# Reshaping a minibinder's interface with an Fe2OG dioxygenase

The target, an Fe2OG dioxygenase domain-containing protein from Pseudomonadota: MKLSGDYHGEGYALLQGLITPATARELLGAVKASLDEVSTAAQDHMLDAAVLKRPTYAAYGPNHRVLSGFHWGLTPAVADLVQRELAPTYSYFRVYRGGDVCLVHSDREACEHSLSLTLGYSDGKPWPLDLSRRRLQGVEKTSADFGEDEYSAVSMNVGDAVLYQGIRYRHGRVTPNPNRWSAHIFLHWVDASGLFAGEAFARAPTRQAVDFDLA

The starting design, a 91-residue minibinder: DFIKKFFSLFDKFYKLATEDNRKDIEEQKKFALDNLEALEDIYKKFKKEYKNLPESKKAVADQVKDLMKGLIKQFKKVLARRFGDIDILKN

Predicted starting complex, target first:
């Protein structure tokens, strides 16, 4: 694994080869199997979010033990990178379709430390995660672009991840997805002794529509 | 096989750690510690076997090994917090 960037100074770091492409395929298969246990109909997993122009294939991680297990299991390694004691909050899995974008936004307190991991591209075309270089001073509205912000367009190969401060820096995917589909996991933590420690170990929601205003 | 068994036991622990509504705290603690020991035993066996795996499987197996280690460590923290017993963190 190769680490680059300044997580604390610039709000993100790139983790090249966090997992191998072989491990990413195994994980993607395990997540799909977990979803198929609920329903094999793809439309039953298509969910809206405020930051999306249309529904995407998605799953709330606490409802799926392969996702929770991966999230909790990765926690000590991420804590070492952040240099803080971390507690997992929640995670989720998302498949974007061709042409999809993710609007520019910031995240809720439960996402104090976040990781976006790329599990697959249908067409092998890296699709950047875009991160503002400006630390937020207050809450800002979701938007189609970064406006006056300078930003970094961070490309990930399969098995690469970006660790980012999603409550402090706006982010999105402002260019259309160049693949027919791309699959990603988003993992979230809080400082275990910090202001948002009460968000730790988020429970599964009873209604799906409530939970997908993230990323 | 070890991977399947490991995550089956993790499901039981996850529910115990996050959803608990049982009356008898000592029974809950005993059940959690017995299952933690079972997870540690599976992990110990996996560590012994992984070194003998064919090279084609080692890259994935190594990452699974690290995830299992991390999961046990994280789970000990949850149980120590829940039962107020710092000794759970010690091996």
């Amino acid at each position: 694994m190769k680490l680059s960037g300044d997580y604390h100074g610039e709000g993100y770091a790139l983790l090249q080869g966090l997992i191998t492409p072989a491990t990413a395929r195994e994980l993607l298969g395990a997540v799909k199997a977990s979803l198929d246990e609920v329903s094999t109909a793809a439309q039953d997993h298509m969910l809206d979010a405020a930051v999306l122009k249309r529904p995407t294939y998605a799953a709330y991680g606490p409802n799926h033990r392969v996702l929770s297990g991966f999230h909790w299991g990765l926690t000590p390694a991420v804590a070492d990178l952040v240099q803080r004691e971390l507690a997992p909050t929640y995670s989720y899995f998302r498949v974007y379709r061709g042409g999809d974008v993710c609007l520019v936004h910031s995240d809720r307190e439960a996402c104090e430390h976040s990781l976006s991991l790329t599990l697959g591209y249908s067409d092998g075309k890296p699709w950047p995660l875009d991160l503002s270089r400006r630390r937020l001073q207050g809450v800002e509205k979701t938007s189609a672009d970064f406006g006056e912000d300078e930003y970094s367009a961070v490309s990930m190969n399969v098995g690469d991840a970006v660790l980012y401060q999603g409550i402090r820096y706006r982010h999105g995917r402002v260019t259309p997805n160049p693949n027919r589909w791309s699959a990603h996991i988003f993992l979230h933590w809080v400082d275990a002794s910090g202001l948002f420690a009460g968000e730790a170990f988020a429970r599964a929601p009873t209604r799906q529509a409530v939970d997908f205003d993230l990323a | 096989d070890f991977i399947k068994k490991f995550f089956s036991l993790f499901d039981k622990f996850y529910k115990l750690a996050t959803e608990d509504n049982r009356k008898d705290i000592e029974e809950q603690k005993k059940f959690a510690l017995d299952n933690l020991e079972a997870l540690e035993d599976i992990y110990k066996k996996f560590k012994k076997e992984y070194k003998n795996l064919p090279e084609s499987k080692k890259a994935v197996a190594d990452q699974v090994k690290d995830l299992m280690k991390g999961l046990i460590k994280q789970f000990k923290k949850v149980l120590a917090r829940r039962f107020g017993d710092i000794d759970i963190l010690k091996n």

The site centered on a helical stretch of the target from Arg65 to Pro76. It was flanked by Leu18 to Thr23, where a loop entered another helix, and by a loop carrying Phe201 and Arg203. The binder faced it with helices 1 and 3. Every structure and binding effect described here was computed, and none was measured.

Each candidate carried substitutions in the binder and was compared with the incumbent, the best design up to that point.

## The two binder helices and their surroundings

The first candidate changed glutamine 63 to tryptophan and leucine 71 to glutamine. Gln63 had hydrogen-bonded to the target's Thr23 and to the backbone of its Leu18 and Thr20, while resting against Ile19 and Thr23. Leu71 had touched the target's Trp72.

The model predicted severely impaired binding and could not place the binder reliably. Tryptophan lacks glutamine's ability to both donate and accept hydrogen bonds, and the other substitution made a greasy contact polar. Either could have been responsible.

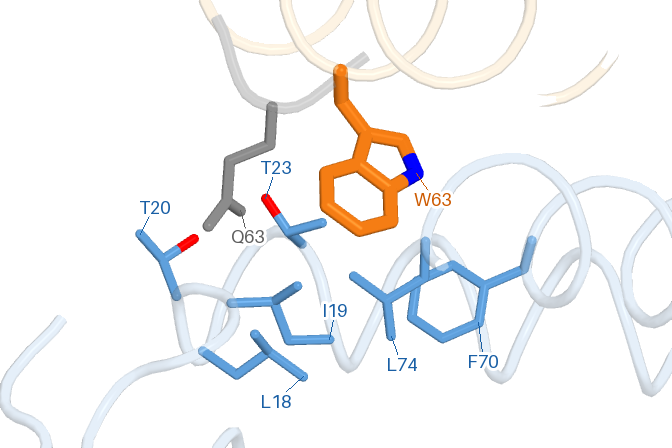
Glutamine 63 to tryptophan near the target's Leu18, Ile19, Thr20 and Thr23, with the old side chain gray, the new one orange and target residues blue. Only one of the repeated predictions is pictured each time, with dashes for its possible hydrogen bonds; only those that persist from model to model count as bonds in the text.

Leucine 71 to glutamine was then paired with phenylalanine 7 to tyrosine. Phe7 had lain against the target's Gly69, and Leu71 against its Trp72.

This was likely a major setback, again without a dependable pose. Both substitutions added polar groups, which are costly to bury without partners. Gln71 was common to both candidates, making it a suspect, but it was never tested alone.

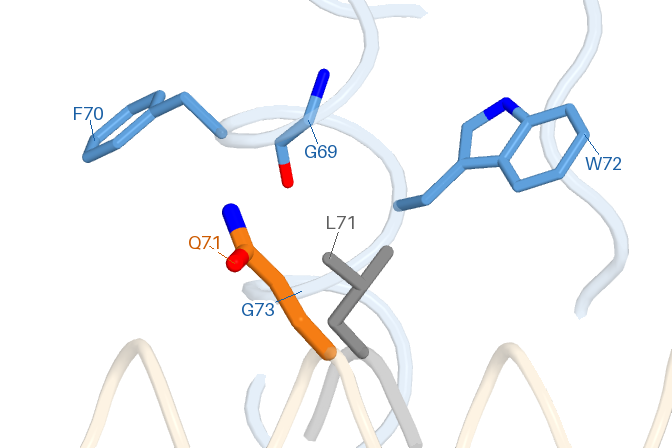
Leucine 71 to glutamine beside the target's Gly69, Phe70, Trp72 and Gly73.

Next came phenylalanine 13 to alanine in helix 1 and arginine 22 to tyrosine in a loop. Neither original residue had kept up a contact with the target.

Relative to the incumbent, the predicted interaction was stronger, and both substitutions were carried forward. The new residues made no lasting contact either, so the contacts did not explain the gain.

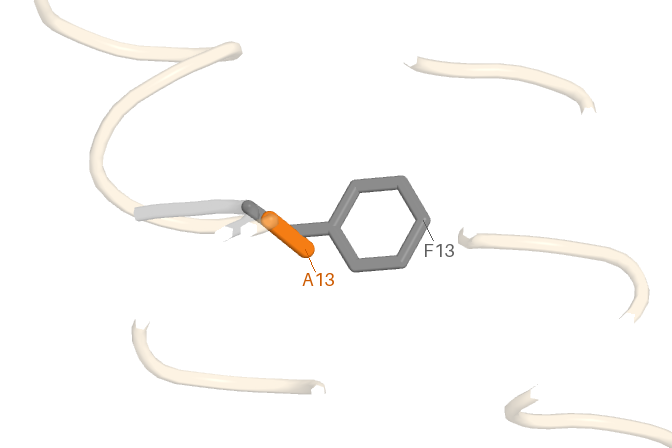
Phenylalanine 13 to alanine, with no target residue close enough to draw.

## The target's Thr23 edge and Gly69 face

Another candidate combined phenylalanine 10 to methionine with glutamine 63 to leucine. Phe10 had covered the target's Arg65, Ser68, Gly69 and Trp72. Gln63 had kept its earlier bonds and now also bonded to the target's Thr20 side chain.

The computed verdict was strongly destabilizing for binding, and no trustworthy arrangement emerged. Leucine's side chain cannot form hydrogen bonds, and methionine offers a flexible chain in place of a broad ring, so two contact points may have suffered together.

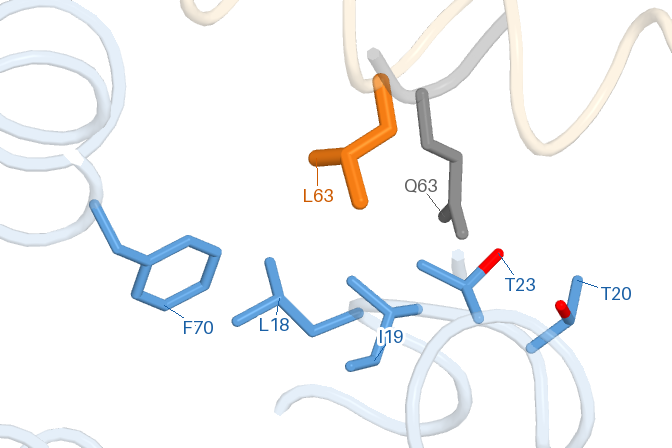
Glutamine 63 to leucine beside the target's Leu18, Ile19, Thr20 and Thr23.

Phenylalanine 7 to leucine was tried with leucine 67 to methionine. Phe7 had only grazed the target's Gly69 in this incumbent, whereas Leu67 had sat against its Phe70 and Gly73.

Modelling indicated badly impaired binding, with the binder's placement uncertain. Glycine leaves a shallow surface where shape can matter as much as greasiness, and methionine may have fitted it poorly. Losing Phe7 could also have disturbed the binder's own packing.

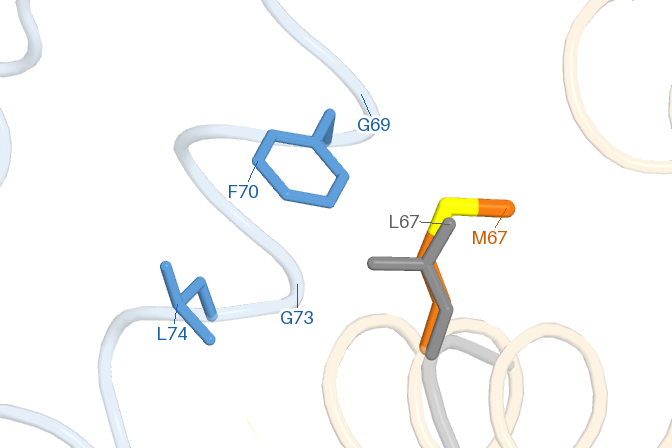
Leucine 67 to methionine near the target's Gly69, Phe70, Gly73 and Leu74.

The following candidate introduced two rings: glutamine 63 to tyrosine and leucine 71 to phenylalanine. Gln63 had held its bonds to the target's Leu18, Thr20 and Thr23, and Leu71 now lay on the target's Gly69.

The pair was likely a large step backward and yielded no convincing complex. Tryptophan, leucine and tyrosine at position 63 had all accompanied steep predicted losses, suggesting a need for glutamine's amide, although each had come with a second substitution.

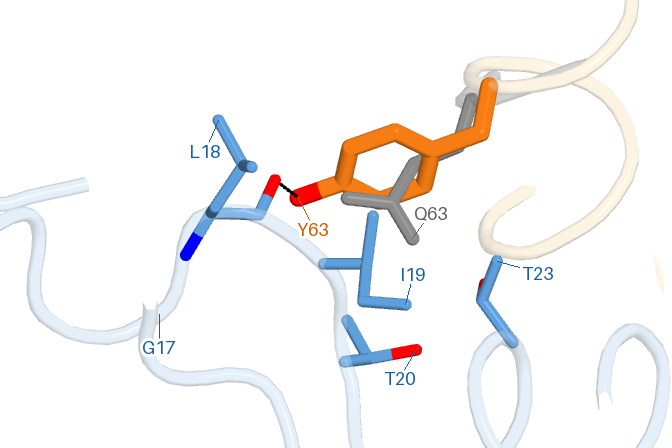
Glutamine 63 to tyrosine alongside the target's Leu18, Ile19, Thr20 and Thr23.

## Around the target's Trp72 and Gly73

Alanine 59 to leucine and valine 78 to isoleucine enlarged two side chains on helix 3. Ala59 had brushed the target's Thr23, and Val78 had nestled against its Trp72 and Phe201.

Compared with the incumbent, the modelled interaction was weaker. Leu59 reached the target's Thr20, and Ile78 kept both of valine's aromatic neighbors. The contacts showed no obvious defect, though extra bulk at either position may have caused crowding.

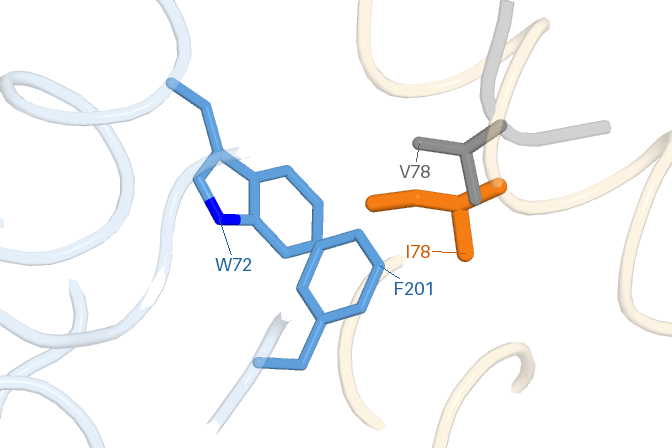
Valine 78 to isoleucine against the target's Trp72 and Phe201.

Tyrosine 14 to isoleucine came with lysine 73 to aspartate. Tyr14 had spanned the target's Arg65, Ser68 and Trp72, while Lys73 had leaned on its Pro76.

The prediction classed this candidate as destabilizing for binding. Ile14 retained only Trp72, Asp73 scarcely reached Pro76, and the binder's Phe10 lost the target's Arg65. The shorter side chains probably left too much of the site uncovered.

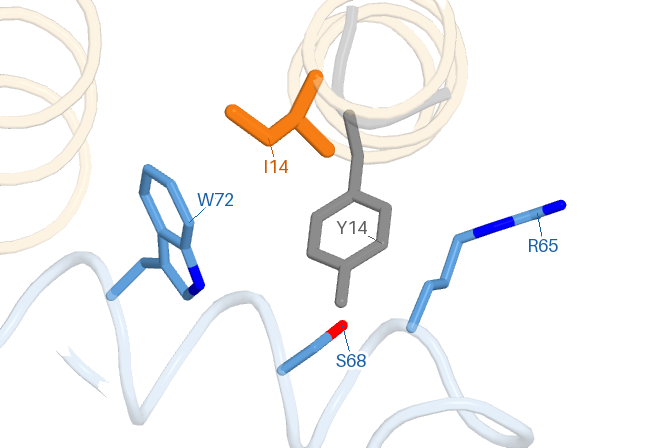
Tyrosine 14 to isoleucine near the target's Arg65, Ser68 and Trp72.

The next pair was leucine 67 to arginine and glycine 70 to asparagine. Leu67 had rested on the target's Phe70 and Gly73, and the binder's Gly70 had lightly touched the target's Trp72, Gly73 and Pro76.

The model returned greatly impaired binding and no reliable pose. Arginine brought charge to a nonpolar patch, and asparagine added a side chain where the helices ran close together. Either could have kept them apart.

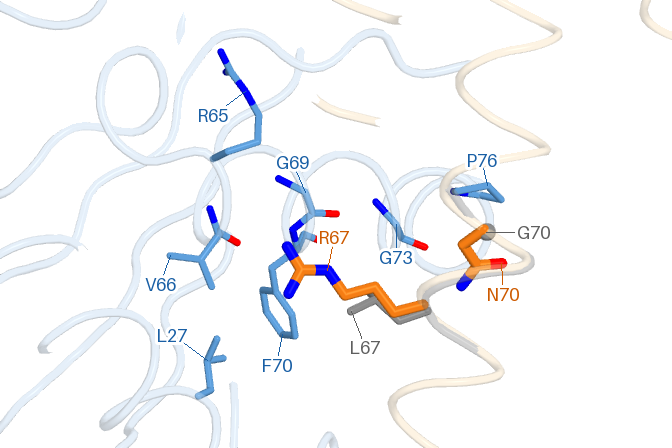
Leucine 67 to arginine and glycine 70 to asparagine, laid onto the earlier design's pose near the target's Gly69, Phe70, Gly73 and Pro76.

Asparagine 21 to methionine was combined with leucine 71 to isoleucine. Asn21, in a loop, had no persistent target contact, and Leu71 had touched the target's Gly69.

This was likely an improvement, and it became the incumbent. Ile71 touched both Gly69 and Gly73 of the target, the binder's Phe75 gained contact with the target's Trp72, and Met21 found no steady partner. Isoleucine's compact, nonpolar shape may have suited this surface better than leucine, glutamine or phenylalanine, but Met21's share was unknown.

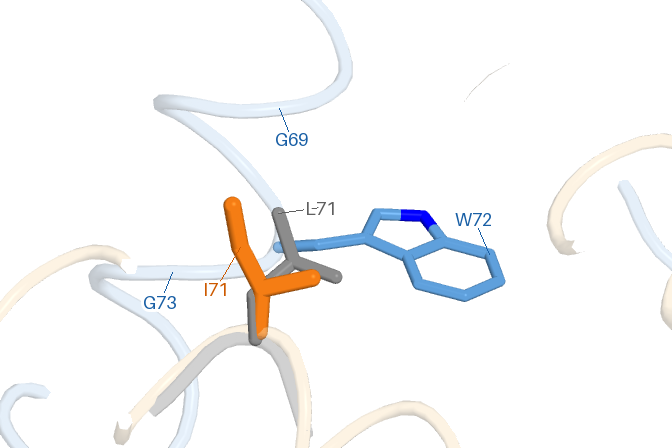
Leucine 71 to isoleucine beside the target's Gly69, Trp72 and Gly73.

## Helix 1 and the target's arginines

Lysine 12 to aspartate and threonine 18 to aspartate added negative charge to helix 1. Lys12 had made no regular target contact, while Thr18 by now sat against the target's Trp72 and Phe201.

Against the incumbent, the predicted interaction was much weaker. Asp12 still had no partner, and Asp18 left both rings and only skimmed the target's Arg203. Aspartate lacks threonine's methyl group and prefers water, which plausibly made it a poor neighbor for aromatics.

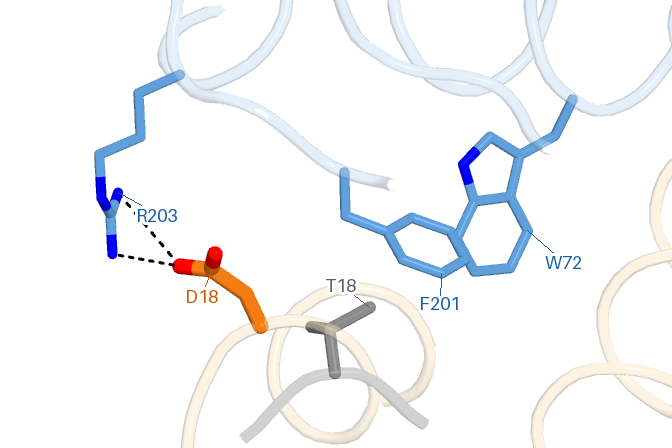
Threonine 18 to aspartate near the target's Trp72, Phe201 and Arg203.

Threonine 18 to aspartate appeared again with aspartate 11 to glutamate. Asp11 had touched the target's Arg65 and formed a salt bridge with it, and Thr18 had met the same two rings.

The computed verdict was heavily destabilizing for binding. Glu11 preserved the salt bridge and Asp18 made another with the target's Arg203, but the ring contacts vanished and the binder's Phe10 lost Arg65. With Asp18 shared between two steep declines, an exposed charge pair seemed a poor trade for aromatic packing.

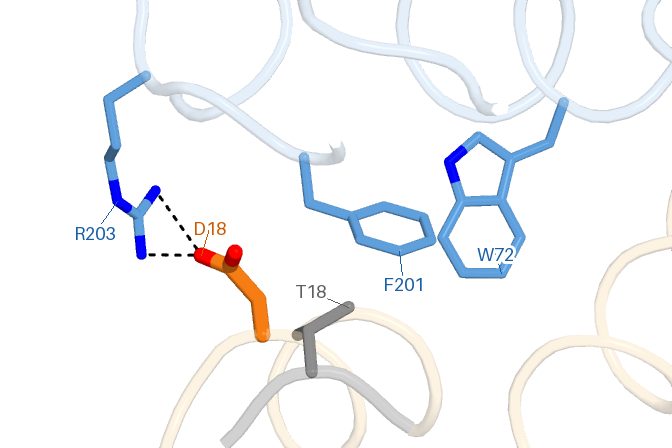
Threonine 18 to aspartate in this second pairing, with the target's Trp72, Phe201 and Arg203.

## The patch from the target's Arg65 to Trp72

Phenylalanine 10 to asparagine was tested with aspartate 11 to serine. Phe10 had lain across the target's Arg65, Ser68, Gly69 and Trp72, with Asp11 bridging to Arg65.

Predicted binding was sharply impaired. Asn10 only grazed Ser68, Gly69 and Trp72, and Ser11 touched Arg65 without a salt bridge. The binder's Tyr14 also lost Arg65, and its Thr18 and Phe75 lost Trp72. Removing the ring may have loosened the whole neighborhood.

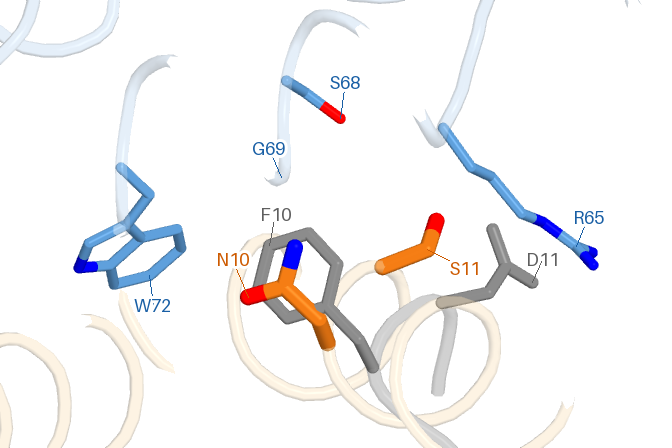
Phenylalanine 10 to asparagine and aspartate 11 to serine, facing the target's Arg65, Ser68, Gly69 and Trp72.

Then came phenylalanine 10 to tryptophan with arginine 81 to tryptophan. Phe10 had covered those same four target residues, and Arg81 had sat near the target's similarly charged Arg203.

The candidate was likely a step forward and took over as incumbent. Trp10 kept all four contacts and added hydrogen bonds to the target's Ser68 and Arg65 backbone. The binder's Ala17 gained contact with the target's Trp72 as Phe75 lost it. Trp81 had no steady contact, but a probable repulsion was gone, so either substitution could have helped.

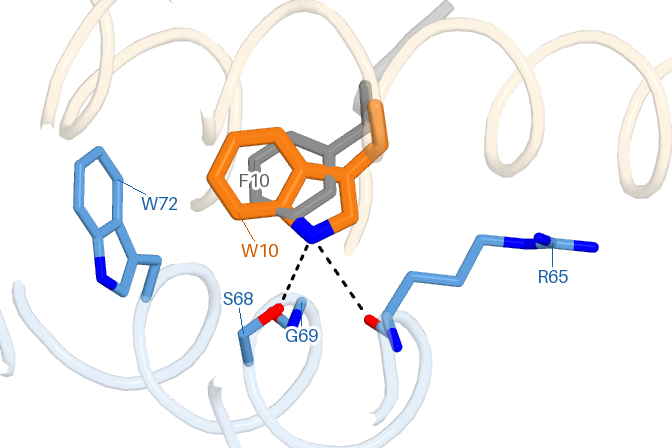
Phenylalanine 10 to tryptophan against the target's Arg65, Ser68, Gly69 and Trp72.

Tryptophan 10 to leucine was made alone, replacing the ring that had spanned four target residues and hydrogen-bonded to two.

Relative to the incumbent, the modelled interaction was far weaker. Leu10 touched only the target's Arg65, and the binder's Phe75 again replaced Ala17 against the target's Trp72. Together with the methionine and asparagine candidates, this suggested that position 10 needed a broad aromatic surface, and that greasiness alone was insufficient.

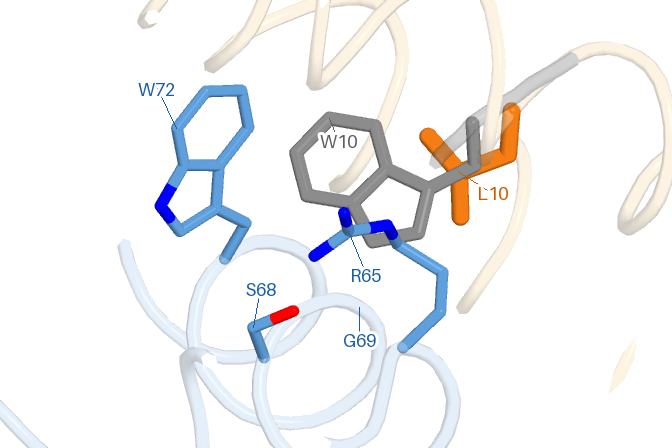
Tryptophan 10 to leucine near the target's Arg65, Ser68, Gly69 and Trp72.

Aspartate 11 to alanine was another single substitution. In this incumbent, Asp11 had still touched the target's Arg65 but no longer formed a salt bridge.

The computed verdict was stabilizing for binding, and the substitution was kept. Ala11 retained the Arg65 contact. Alanine favors helices and may have avoided the cost of partly burying an unpaired charge. In hindsight, the serine candidate's decline more probably came from Asn10.

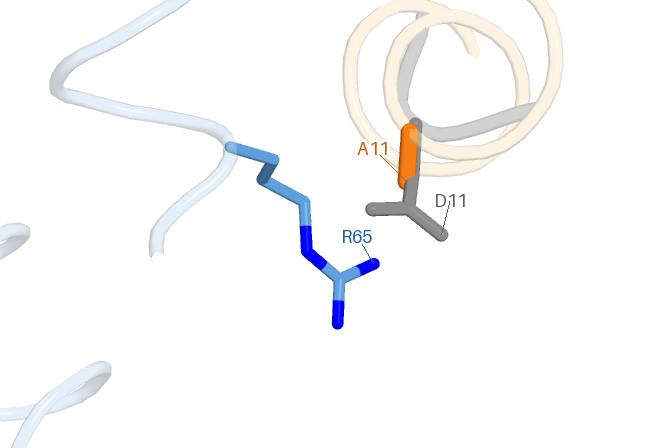
Aspartate 11 to alanine beside the target's Arg65.

Tyrosine 14 to glutamine was paired with glutamine 74 to alanine. Tyr14 had touched the target's Pro62, Ser68 and Trp72, and Gln74 its Trp72, Thr75 and Pro76.

The model predicted essentially unaltered binding, so the incumbent stayed. Both new residues kept Trp72, and Gln14 hydrogen-bonded to the target's Ser68. The binder's Phe7 gained contact with the target's Gly69, while Trp10 stopped packing on Ser68 and Ala17 left Trp72. The new bond, impossible for isoleucine, may have offset the lost packing.

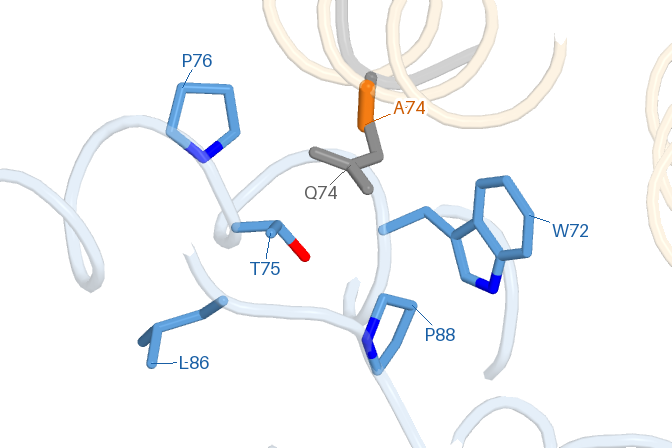
Glutamine 74 to alanine near the target's Trp72, Thr75 and Pro76.

## The assembled interface

The best design overall was the one completed by aspartate 11 to alanine: DFIKKFFSLWAKAYKLATEDMYKDIEEQKKFALDNLEALEDIYKKFKKEYKNLPESKKAVADQVKDLMKGIIKQFKKVLAWRFGDIDILKN

It carried Trp10, Ala11, Ala13, Met21, Tyr22, Ile71 and Trp81, and was predicted to bind far better than the start, with a confidently modelled interface. In that structure, the binder's Trp81 reached the target's Phe201, and its Lys77 formed a salt bridge with the target's Glu85.

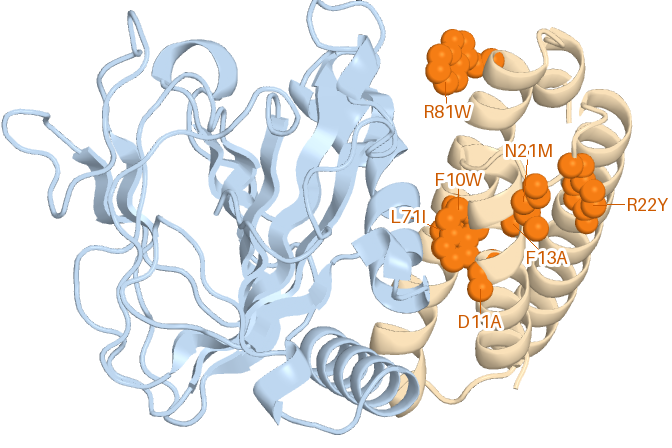
The final complex, with the target pale blue, the binder pale orange and the side chains that differ from the start shown as orange spheres.

The predictions favored a large aromatic at binder position 10, with tryptophan both covering the target's Arg65-to-Trp72 patch and hydrogen-bonding to Ser68. Beside it, alanine was preferred to aspartate at position 11. These two preferences rested on single substitutions, whereas the rest were inferred from pairs.

On helix 3, the predictions favored keeping Gln63 for its hydrogen bonds to the target's Leu18, Thr20 and Thr23, with Leu67, Gly70 and Ile71 fitting closely along the target's central helix. The binder's Thr18 and Val78 supplied small side chains for the target's Trp72 and Phe201. Positions 14 and 74 seemed more forgiving, at least when changed together.

The models argued against losing the ring at position 10, swapping the amide at 63 for a hydrophobic or aromatic group, putting polar or bulky groups over the target's glycines, and placing aspartate at 18. Close nonpolar packing and well-placed hydrogen bonds appeared to matter more to this site than added salt bridges.